Client: The target site includes a tryptophan in a loop at the very end of the chain. What protein is this?

Consultant: It is subunit I of an archaeal/vacuolar-type H+-ATPase from Paenibacillus, possibly just one domain. The binder is a nanobody, and both chains are numbered sequentially. Every structure and verdict here comes from computation, with no affinity measured.

Client: These are the starting sequences.

Target: MSRISVQVEDLRRAIQQCEQLRQRLLQQVATVKGISARLQEWKGKSAEELRMKMERFVQGANAKISELEQRIRELEAYISRMLEADRSLGWG

Nanobody: QVQLQESGGGLVQPGGSLRLSCAASGTSSLRYGAGWYRQAPGKERELVASILGSGRTNYAESVEGRFTISRDNVKNTLYLQMNSLKPEDTAMYYCRDIIRDSWGQGTQVTVSS

Predicted starting complex, target first:
Amino acid sequence: MSRISVQVEDLRRAIQQCEQLRQRLLQQVATVKGISARLQEWKGKSAEELRMKMERFVQGANAKISELEQRIRELEAYISRMLEADRSLGWG
Amino acid sequence: QVQLQESGGGLVQPGGSLRLSCAASGTSSLRYGAGWYRQAPGKERELVASILGSGRTNYAESVEGRFTISRDNVKNTLYLQMNSLKPEDTAMYYCRDIIRDSWGQGTQVTVSS
């Protein structure tokens, strides 16, 4: 097993970990949006304050999701460059 | 749930053509490296064609000049155009995301008179 092949597998694990976190955040966003939609039936200051807090959470989570997507793309590009530089890796 | 879905296989006469498609969904991206592999009964899975992020392609000697790999990054879809098919091309064809080392379920190509 080549040193570069071991490095590629480590990078693949990093991608998997980023994907797992991204998926958890996506599920949290979906849950919070569902609750917020149900709260639209409520009136009053307390309901409005809760909806605003939930919106801030969704915005922050979406920003983190975008950061993870960029990190995944960077990891994928790095693996691609390693494979192009060493024809013995992952081609077949 | 499968993230890579192949289609386009089937039965074809020698000399015929088929076009295989592989749709990637969810988090899979074929942009940085993908390929087609095949496995005939009793044989090891082998590379047919690959394409990396630079657009550089690689073909098995047995298919060069007859098969063409291509990629649509907007649709996140990988293609294999197979021309001048021979009985020796009969196999299960698999799409692979080479970067993530993930595989589709395969599509059968059978070349028989």

What does the mutant with the nanobody's Tyr32 to Met and Arg56 to Trp do?

Consultant: It is a far poorer predicted binder. Tyr32 in CDR1 lies against the target's helical Glu76, Ala77 and Ser80, while Arg56 in CDR2 only grazes its Glu84 and Trp91. The mutant has no reliable pose, so either swap could be responsible.

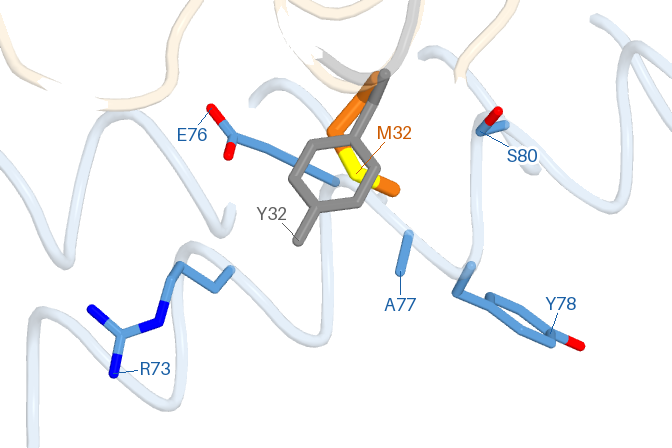
Tyr32 to Met near target Glu76, Ala77 and Ser80, with the old side chain gray, the new one orange and target residues blue. Only one of the repeated predictions is pictured each time, with dashes for its possible hydrogen bonds; the description keeps to bonds found in a majority of the models.

Client: What about Thr27 to Ser, Asn58 to Leu and Arg100 to Gln?

Consultant: Predicted binding is sharply reduced, with no dependable placement. Thr27 normally hydrogen-bonds to the target's Glu19, and Asn58 has no steady partner. Arg100 in CDR3 forms salt bridges with target Glu19 and Glu76, which neutral glutamine cannot do.

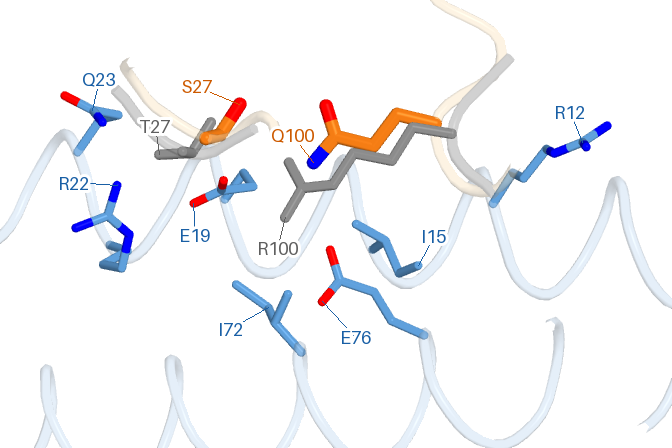
Arg100 to Gln and Thr27 to Ser, overlaid on the earlier pose near target Glu19 and Glu76.

Client: And Ser28 to Gly, Tyr32 to His and Asp101 to Gly?

Consultant: Predicted binding is essentially unchanged, so the starting nanobody remains the working design. Position 28 makes no lasting contact either way, His32 just brushes the target's Ser80, and Gly101 gives up most packing on its Arg12. Removing a negative charge near target Glu9, and gaining a backbone hydrogen bond between the nanobody's Gln1 and target Glu19, may compensate.

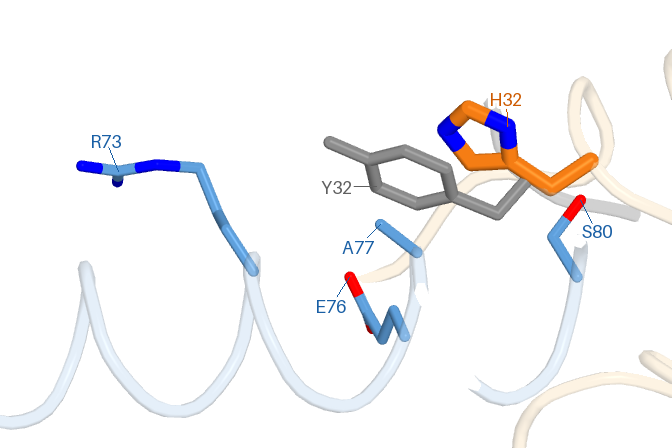
Tyr32 to His near target Glu76, Ala77 and Ser80.

Client: How do Tyr32 to Phe and Ser50 to Ala fare?

Consultant: They give a better predicted binder, which becomes the working design. Phe32 no longer packs against the target's Ser80, but keeps the backbone hydrogen bond to it and still rests on Glu76 and Ala77. In CDR2, Ala50 packs on target Trp91, which serine hardly reached. Both swaps remove a hydroxyl, plausibly suiting nonpolar contact, though their contributions cannot be separated.

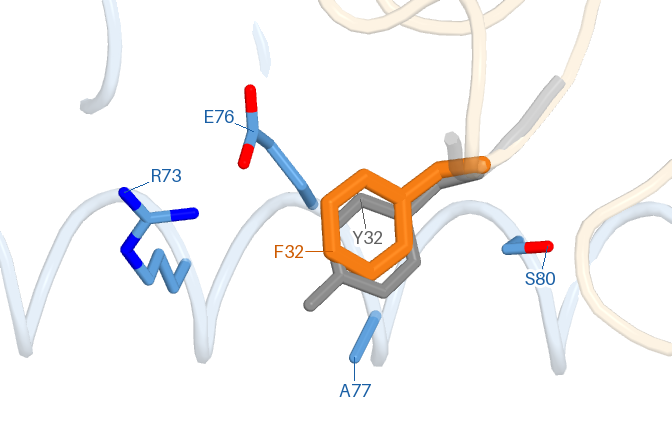
Tyr32 to Phe beside target Glu76, Ala77 and Ser80.

Client: From there, what of Arg31 to Trp with Asp101 to Ser?

Consultant: The pair is predicted to destabilize the complex greatly. It removes like-charge pairings with the target's Arg73 and Glu9, but Trp31 finds no stable partner, while Ser101 stays on target Arg12. Elsewhere, the nanobody's Thr27, Leu52 and Gly53 lose contacts with target Glu19, Leu83 and Ser80, respectively, suggesting a wider loosening.

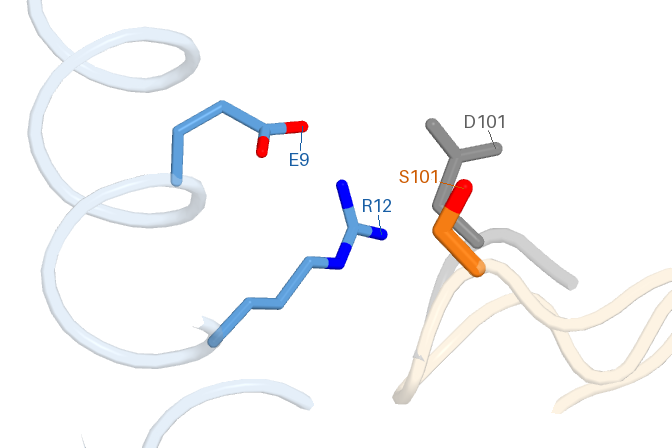
Asp101 to Ser near target Glu9 and Arg12.

Client: What happens with Asn58 to Ser and Ile99 to Phe?

Consultant: This mutant is expected to be a much weaker binder and has no trustworthy pose. In the working design, Asn58 leans on the target's Trp91. Ile99 in CDR3 nestles against target Glu76, Ile79 and Ser80, with a backbone hydrogen bond to Arg12. A phenyl ring may fit that space badly.

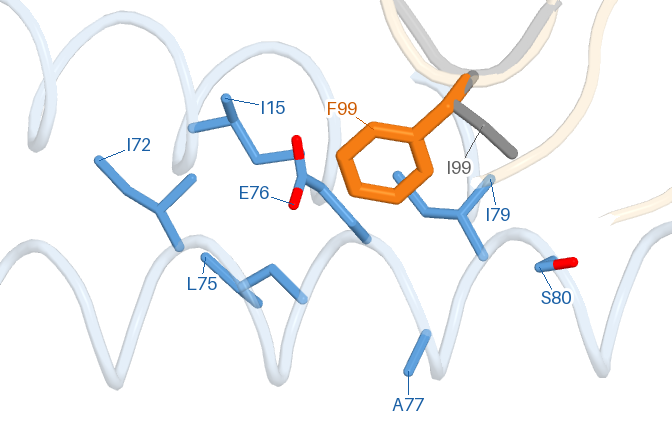
Ile99 to Phe, overlaid on the earlier pose near target Glu76, Ile79 and Ser80.

Client: And Phe32 to Trp with Gly53 to Leu?

Consultant: They are predicted to diminish binding severely, leaving the pose uncertain. Both positions make backbone hydrogen bonds to the target's Ser80, so extra bulk at either might prevent that close approach.

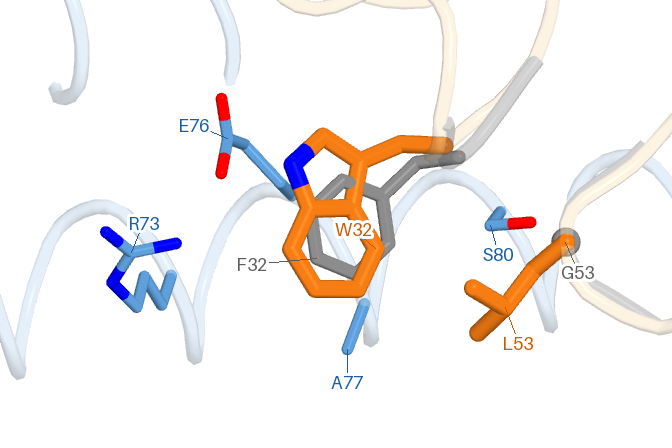
Phe32 to Trp and Gly53 to Leu, overlaid on the earlier pose near target Ala77 and Ser80.

Client: How about Ala50 to Ile and Ile99 to Asp?

Consultant: Predicted binding is greatly reduced, and no convincing complex emerges. Isoleucine could crowd the target's Trp91, while aspartate would replace nonpolar packing with a negative charge beside its Glu76.

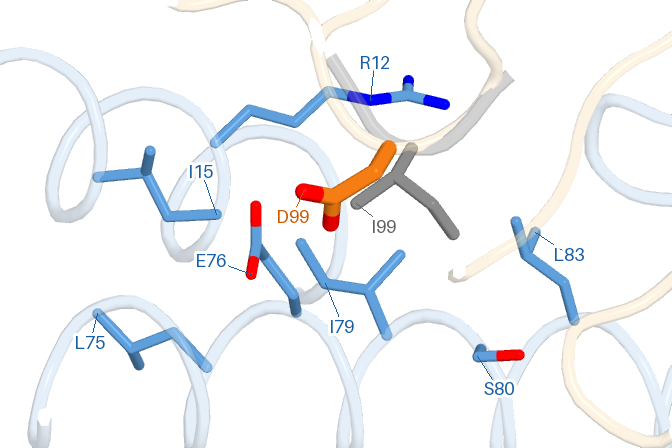
Ile99 to Asp, overlaid on the earlier pose near target Glu76 and Ile79.

Client: What do Ser29 to His, Ala50 to Asn and Arg100 to Tyr give?

Consultant: That is a far poorer predicted binder, with no firm pose. Ser29 hydrogen-bonds to the target's Glu76 and Arg100 forms a salt bridge with it, so this acid's partners change together. Asn50 would also put a polar amide against target Trp91.

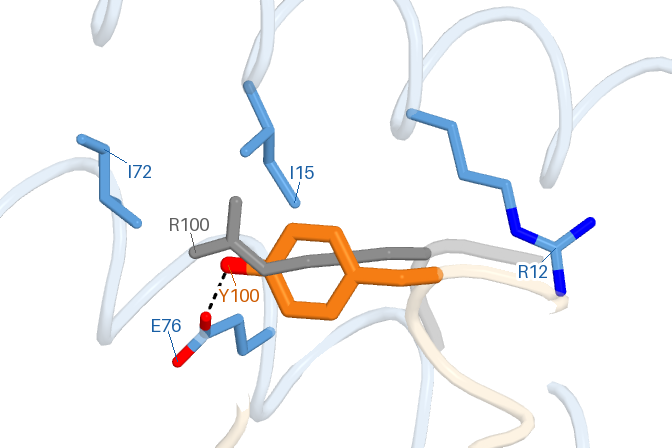
Arg100 to Tyr near target Arg12, Ile72 and Glu76.

Client: And Ser54 to Lys with Asp101 to Arg?

Consultant: The mutant is expected to be a weaker binder. Arg101 gains a salt bridge with the target's Glu9, but sits near its positive Arg12. Lys54 in CDR2 trades serine's hydrogen bond to target Glu84 for a glancing contact. The nanobody's Arg96 also loses its hydrogen bond to the target's Gly90 backbone, and Thr27 stops packing on target Glu19.

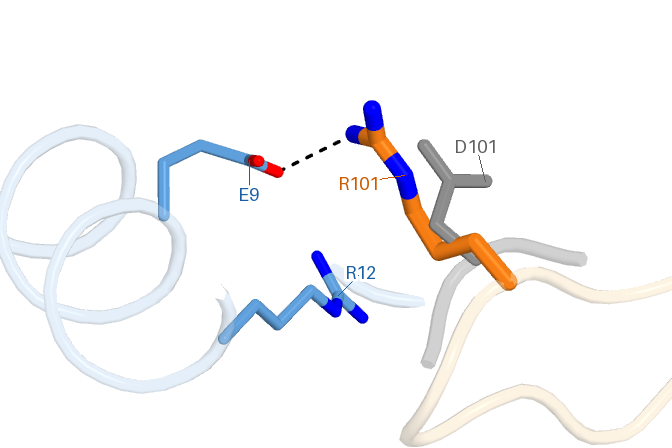
Asp101 to Arg beside target Glu9 and Arg12.

Client: What about Phe32 to Trp with Arg100 to Gln?

Consultant: Together they are predicted to destabilize the complex severely, with no credible pose. The larger ring may crowd the target's Glu76 and Ala77, and glutamine cannot keep the salt bridge to Glu76. Neither swap appears alone, so blame stays unassigned.

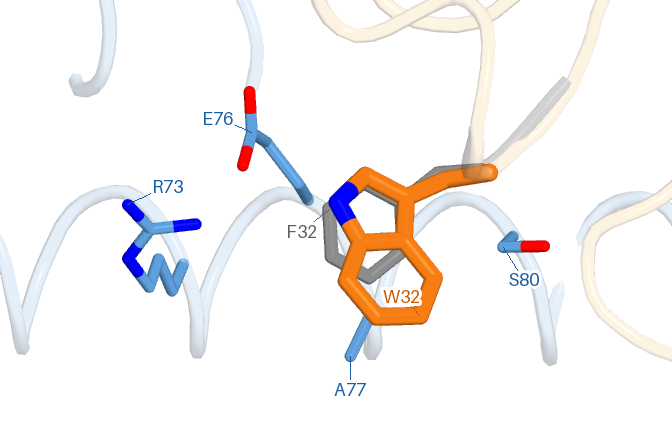
Phe32 to Trp, overlaid on the earlier pose near target Glu76, Ala77 and Ser80.

Client: How does Ala50 to Met, Ser54 to Lys and Asp101 to Asn compare?

Consultant: Predicted binding is reduced. Met50 reaches the target's Gly90 and Trp91, Lys54 packs on its Glu84 with a backbone hydrogen bond, and Asn101 stays on its Arg12. However, the nanobody's Tyr37 and Arg96 lose their hydrogen bonds to the target loop's backbone, and Leu52 comes off target Trp91. The longer methionine may be displacing that loop.

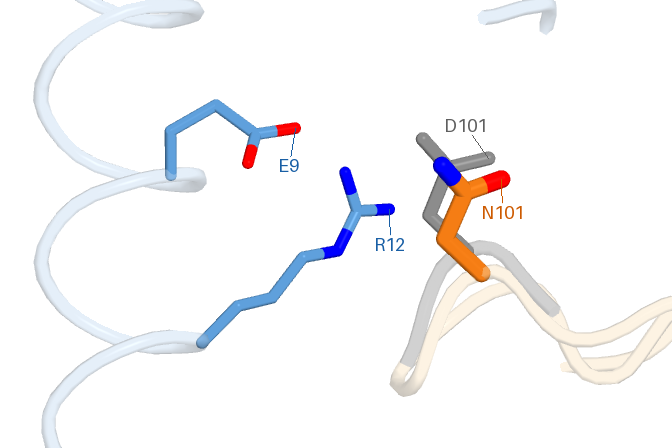
Asp101 to Asn near target Glu9 and Arg12.

Client: And Ser29 to Lys, Ile99 to Tyr and Arg100 to Tyr?

Consultant: This is a much poorer predicted binder, lacking a reliable pose. All the original residues contact the target's Glu76. Lysine could in principle pair with it, but apparently cannot make up for exchanging CDR3's aliphatic packing and positive charge for rings.

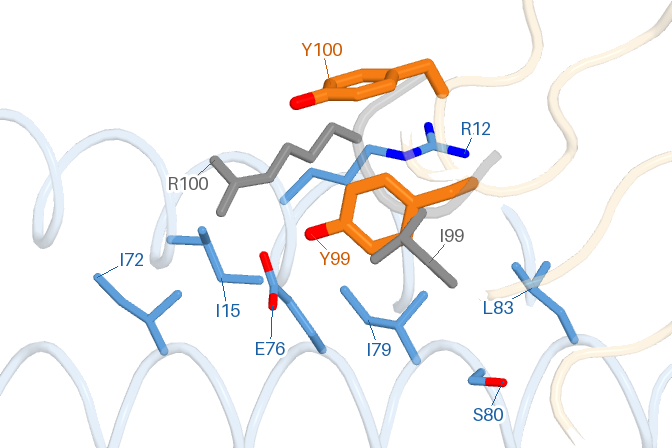
Ile99 to Tyr and Arg100 to Tyr near target Arg12, Glu76 and Ile79.

Client: What of Ser54 to Gly with Ile99 to His?

Consultant: They are predicted to diminish binding greatly, and the placement is unresolved. Glycine has no hydroxyl for the target's Glu84, and polar, flat histidine is probably a poor substitute for isoleucine against its Ile79.

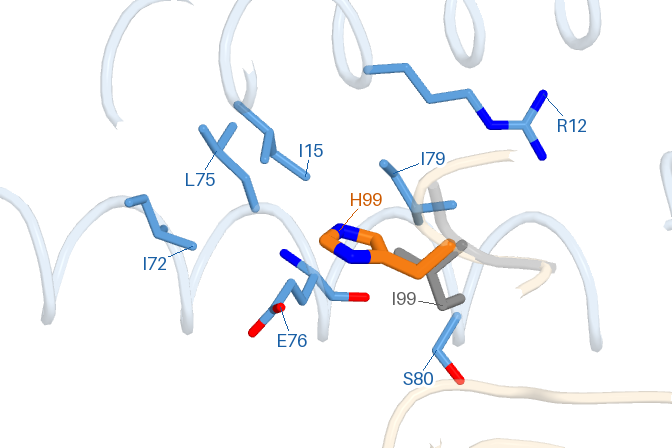
Ile99 to His, overlaid on the earlier pose near target Glu76, Ile79 and Ser80.

Client: And Ile99 to Val, Arg100 to Lys and Asp101 to Ser?

Consultant: The mutant is expected to be a far weaker binder, and its pose shifts. Val99 keeps the backbone bond to the target's Arg12 and the packing on Glu76 and Ile79, but no longer packs on Ser80. Lys100 pairs with target Glu19 instead of Glu76, and Ser101 scarcely meets target Arg12. Exact shape and reach seem to matter here.

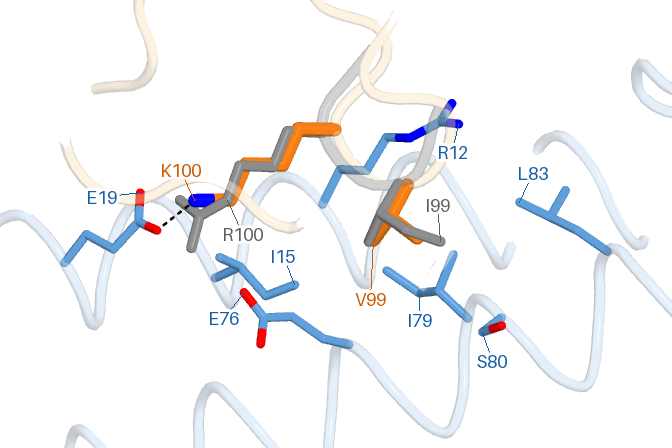
Ile99 to Val and Arg100 to Lys near target Glu19, Glu76, Ile79 and Ser80.

Client: What do Leu52 to Lys and Arg96 to His do?

Consultant: They make a poorer predicted binder. Lys52 in CDR2 still packs on the target's Glu84 and Trp91 and hydrogen-bonds to the latter's backbone, but leaves nonpolar Leu83. His96 in CDR3 avoids arginine's charge clash with target Arg12, yet forfeits the bond to Gly90. Hydrogen bonds from the nanobody's Tyr37, Gly53 and Ser54 also disappear.

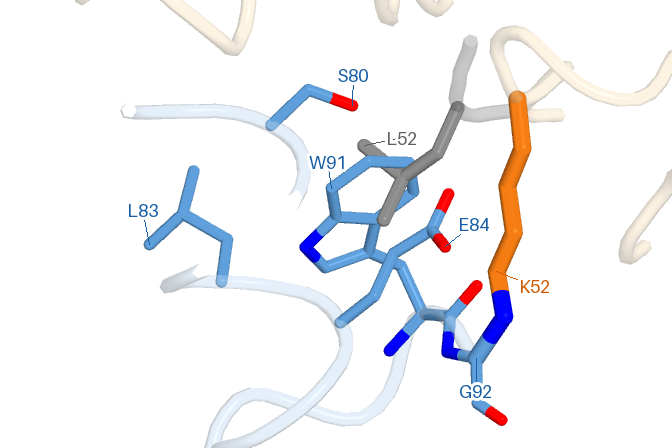
Leu52 to Lys near target Leu83, Glu84 and Trp91.

Client: How about Phe32 to Lys, Ser54 to Tyr and Asp101 to Trp?

Consultant: Predicted binding is drastically reduced, with no pose to rely on. Lysine removes the ring from the target's Glu76 and Ala77, while bulky aromatics arrive beside its Glu84 and Arg12. Any of these could be disruptive.

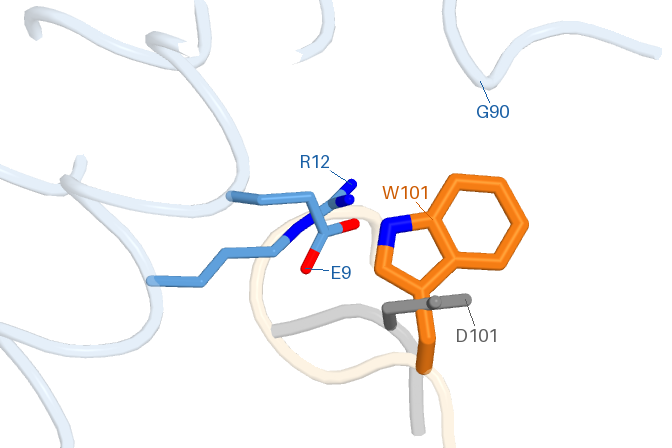
Asp101 to Trp, overlaid on the earlier pose near target Glu9 and Arg12.

Client: And Leu52 to Phe, Ser54 to Ala and Arg56 to Lys?

Consultant: These are predicted to boost binding, and the mutant becomes the working design. Phe52 covers the target's Leu83, Glu84 and Trp91 as leucine did, perhaps more snugly. Lys56 packs on target Glu84, whereas arginine sat near its like-charged Arg87. Ala54 gives up the hydrogen bond to Glu84, so that bond seems dispensable here. No single swap can take the credit.

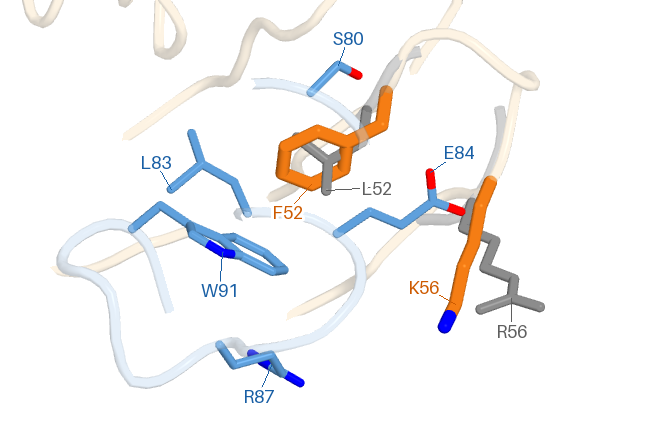
Leu52 to Phe and Arg56 to Lys near target Leu83, Glu84, Arg87 and Trp91.

Client: Which design comes out best overall?

Consultant: That one, carrying Tyr32 to Phe, Ser50 to Ala, Leu52 to Phe, Ser54 to Ala and Arg56 to Lys. It is a far better predicted binder than the start, though confidence in its interface is moderate.

Final nanobody: QVQLQESGGGLVQPGGSLRLSCAASGTSSLRFGAGWYRQAPGKERELVAAIFGAGKTNYAESVEGRFTISRDNVKNTLYLQMNSLKPEDTAMYYCRDIIRDSWGQGTQVTVSS

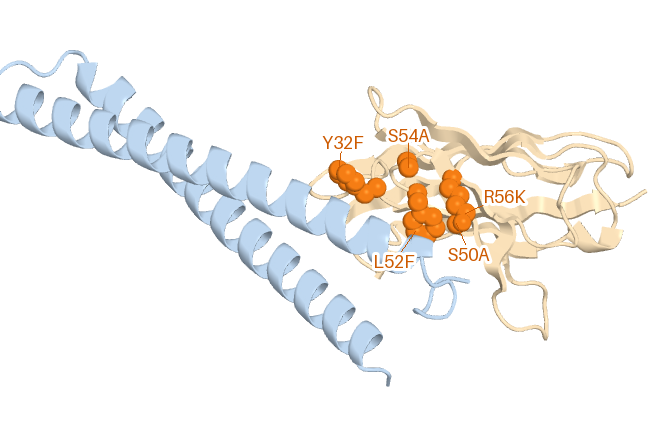
The final complex, with the target pale blue, the nanobody pale orange and side chains that differ from the start as orange spheres.

Client: So what does this target want from a binder?

Consultant: The predictions favor largely nonpolar packing around the target's Trp91, from the nanobody's small Ala50 and aromatic Phe52, supported by Leu47, Asn58 and Ile98. The nanobody's Tyr37 and Arg96 hydrogen-bond to that loop's backbone. Along the target's helices, they favor Phe32 on Glu76 and Ala77, Gly53 close to Ser80, Lys56 on Glu84, Ile99 against Ile79, and Arg100 bridging Glu19 and Glu76, with the CDR3 backbone bonded to target Arg12.

They argue against replacing the nanobody's Ile99 or Arg100, enlarging positions 50, 53 or 54, and putting tryptophan or a flexible chain at 32. Mutants that remove the charge clash at 101 bring no predicted gain. Because swaps always come in groups, each of these preferences is an inference.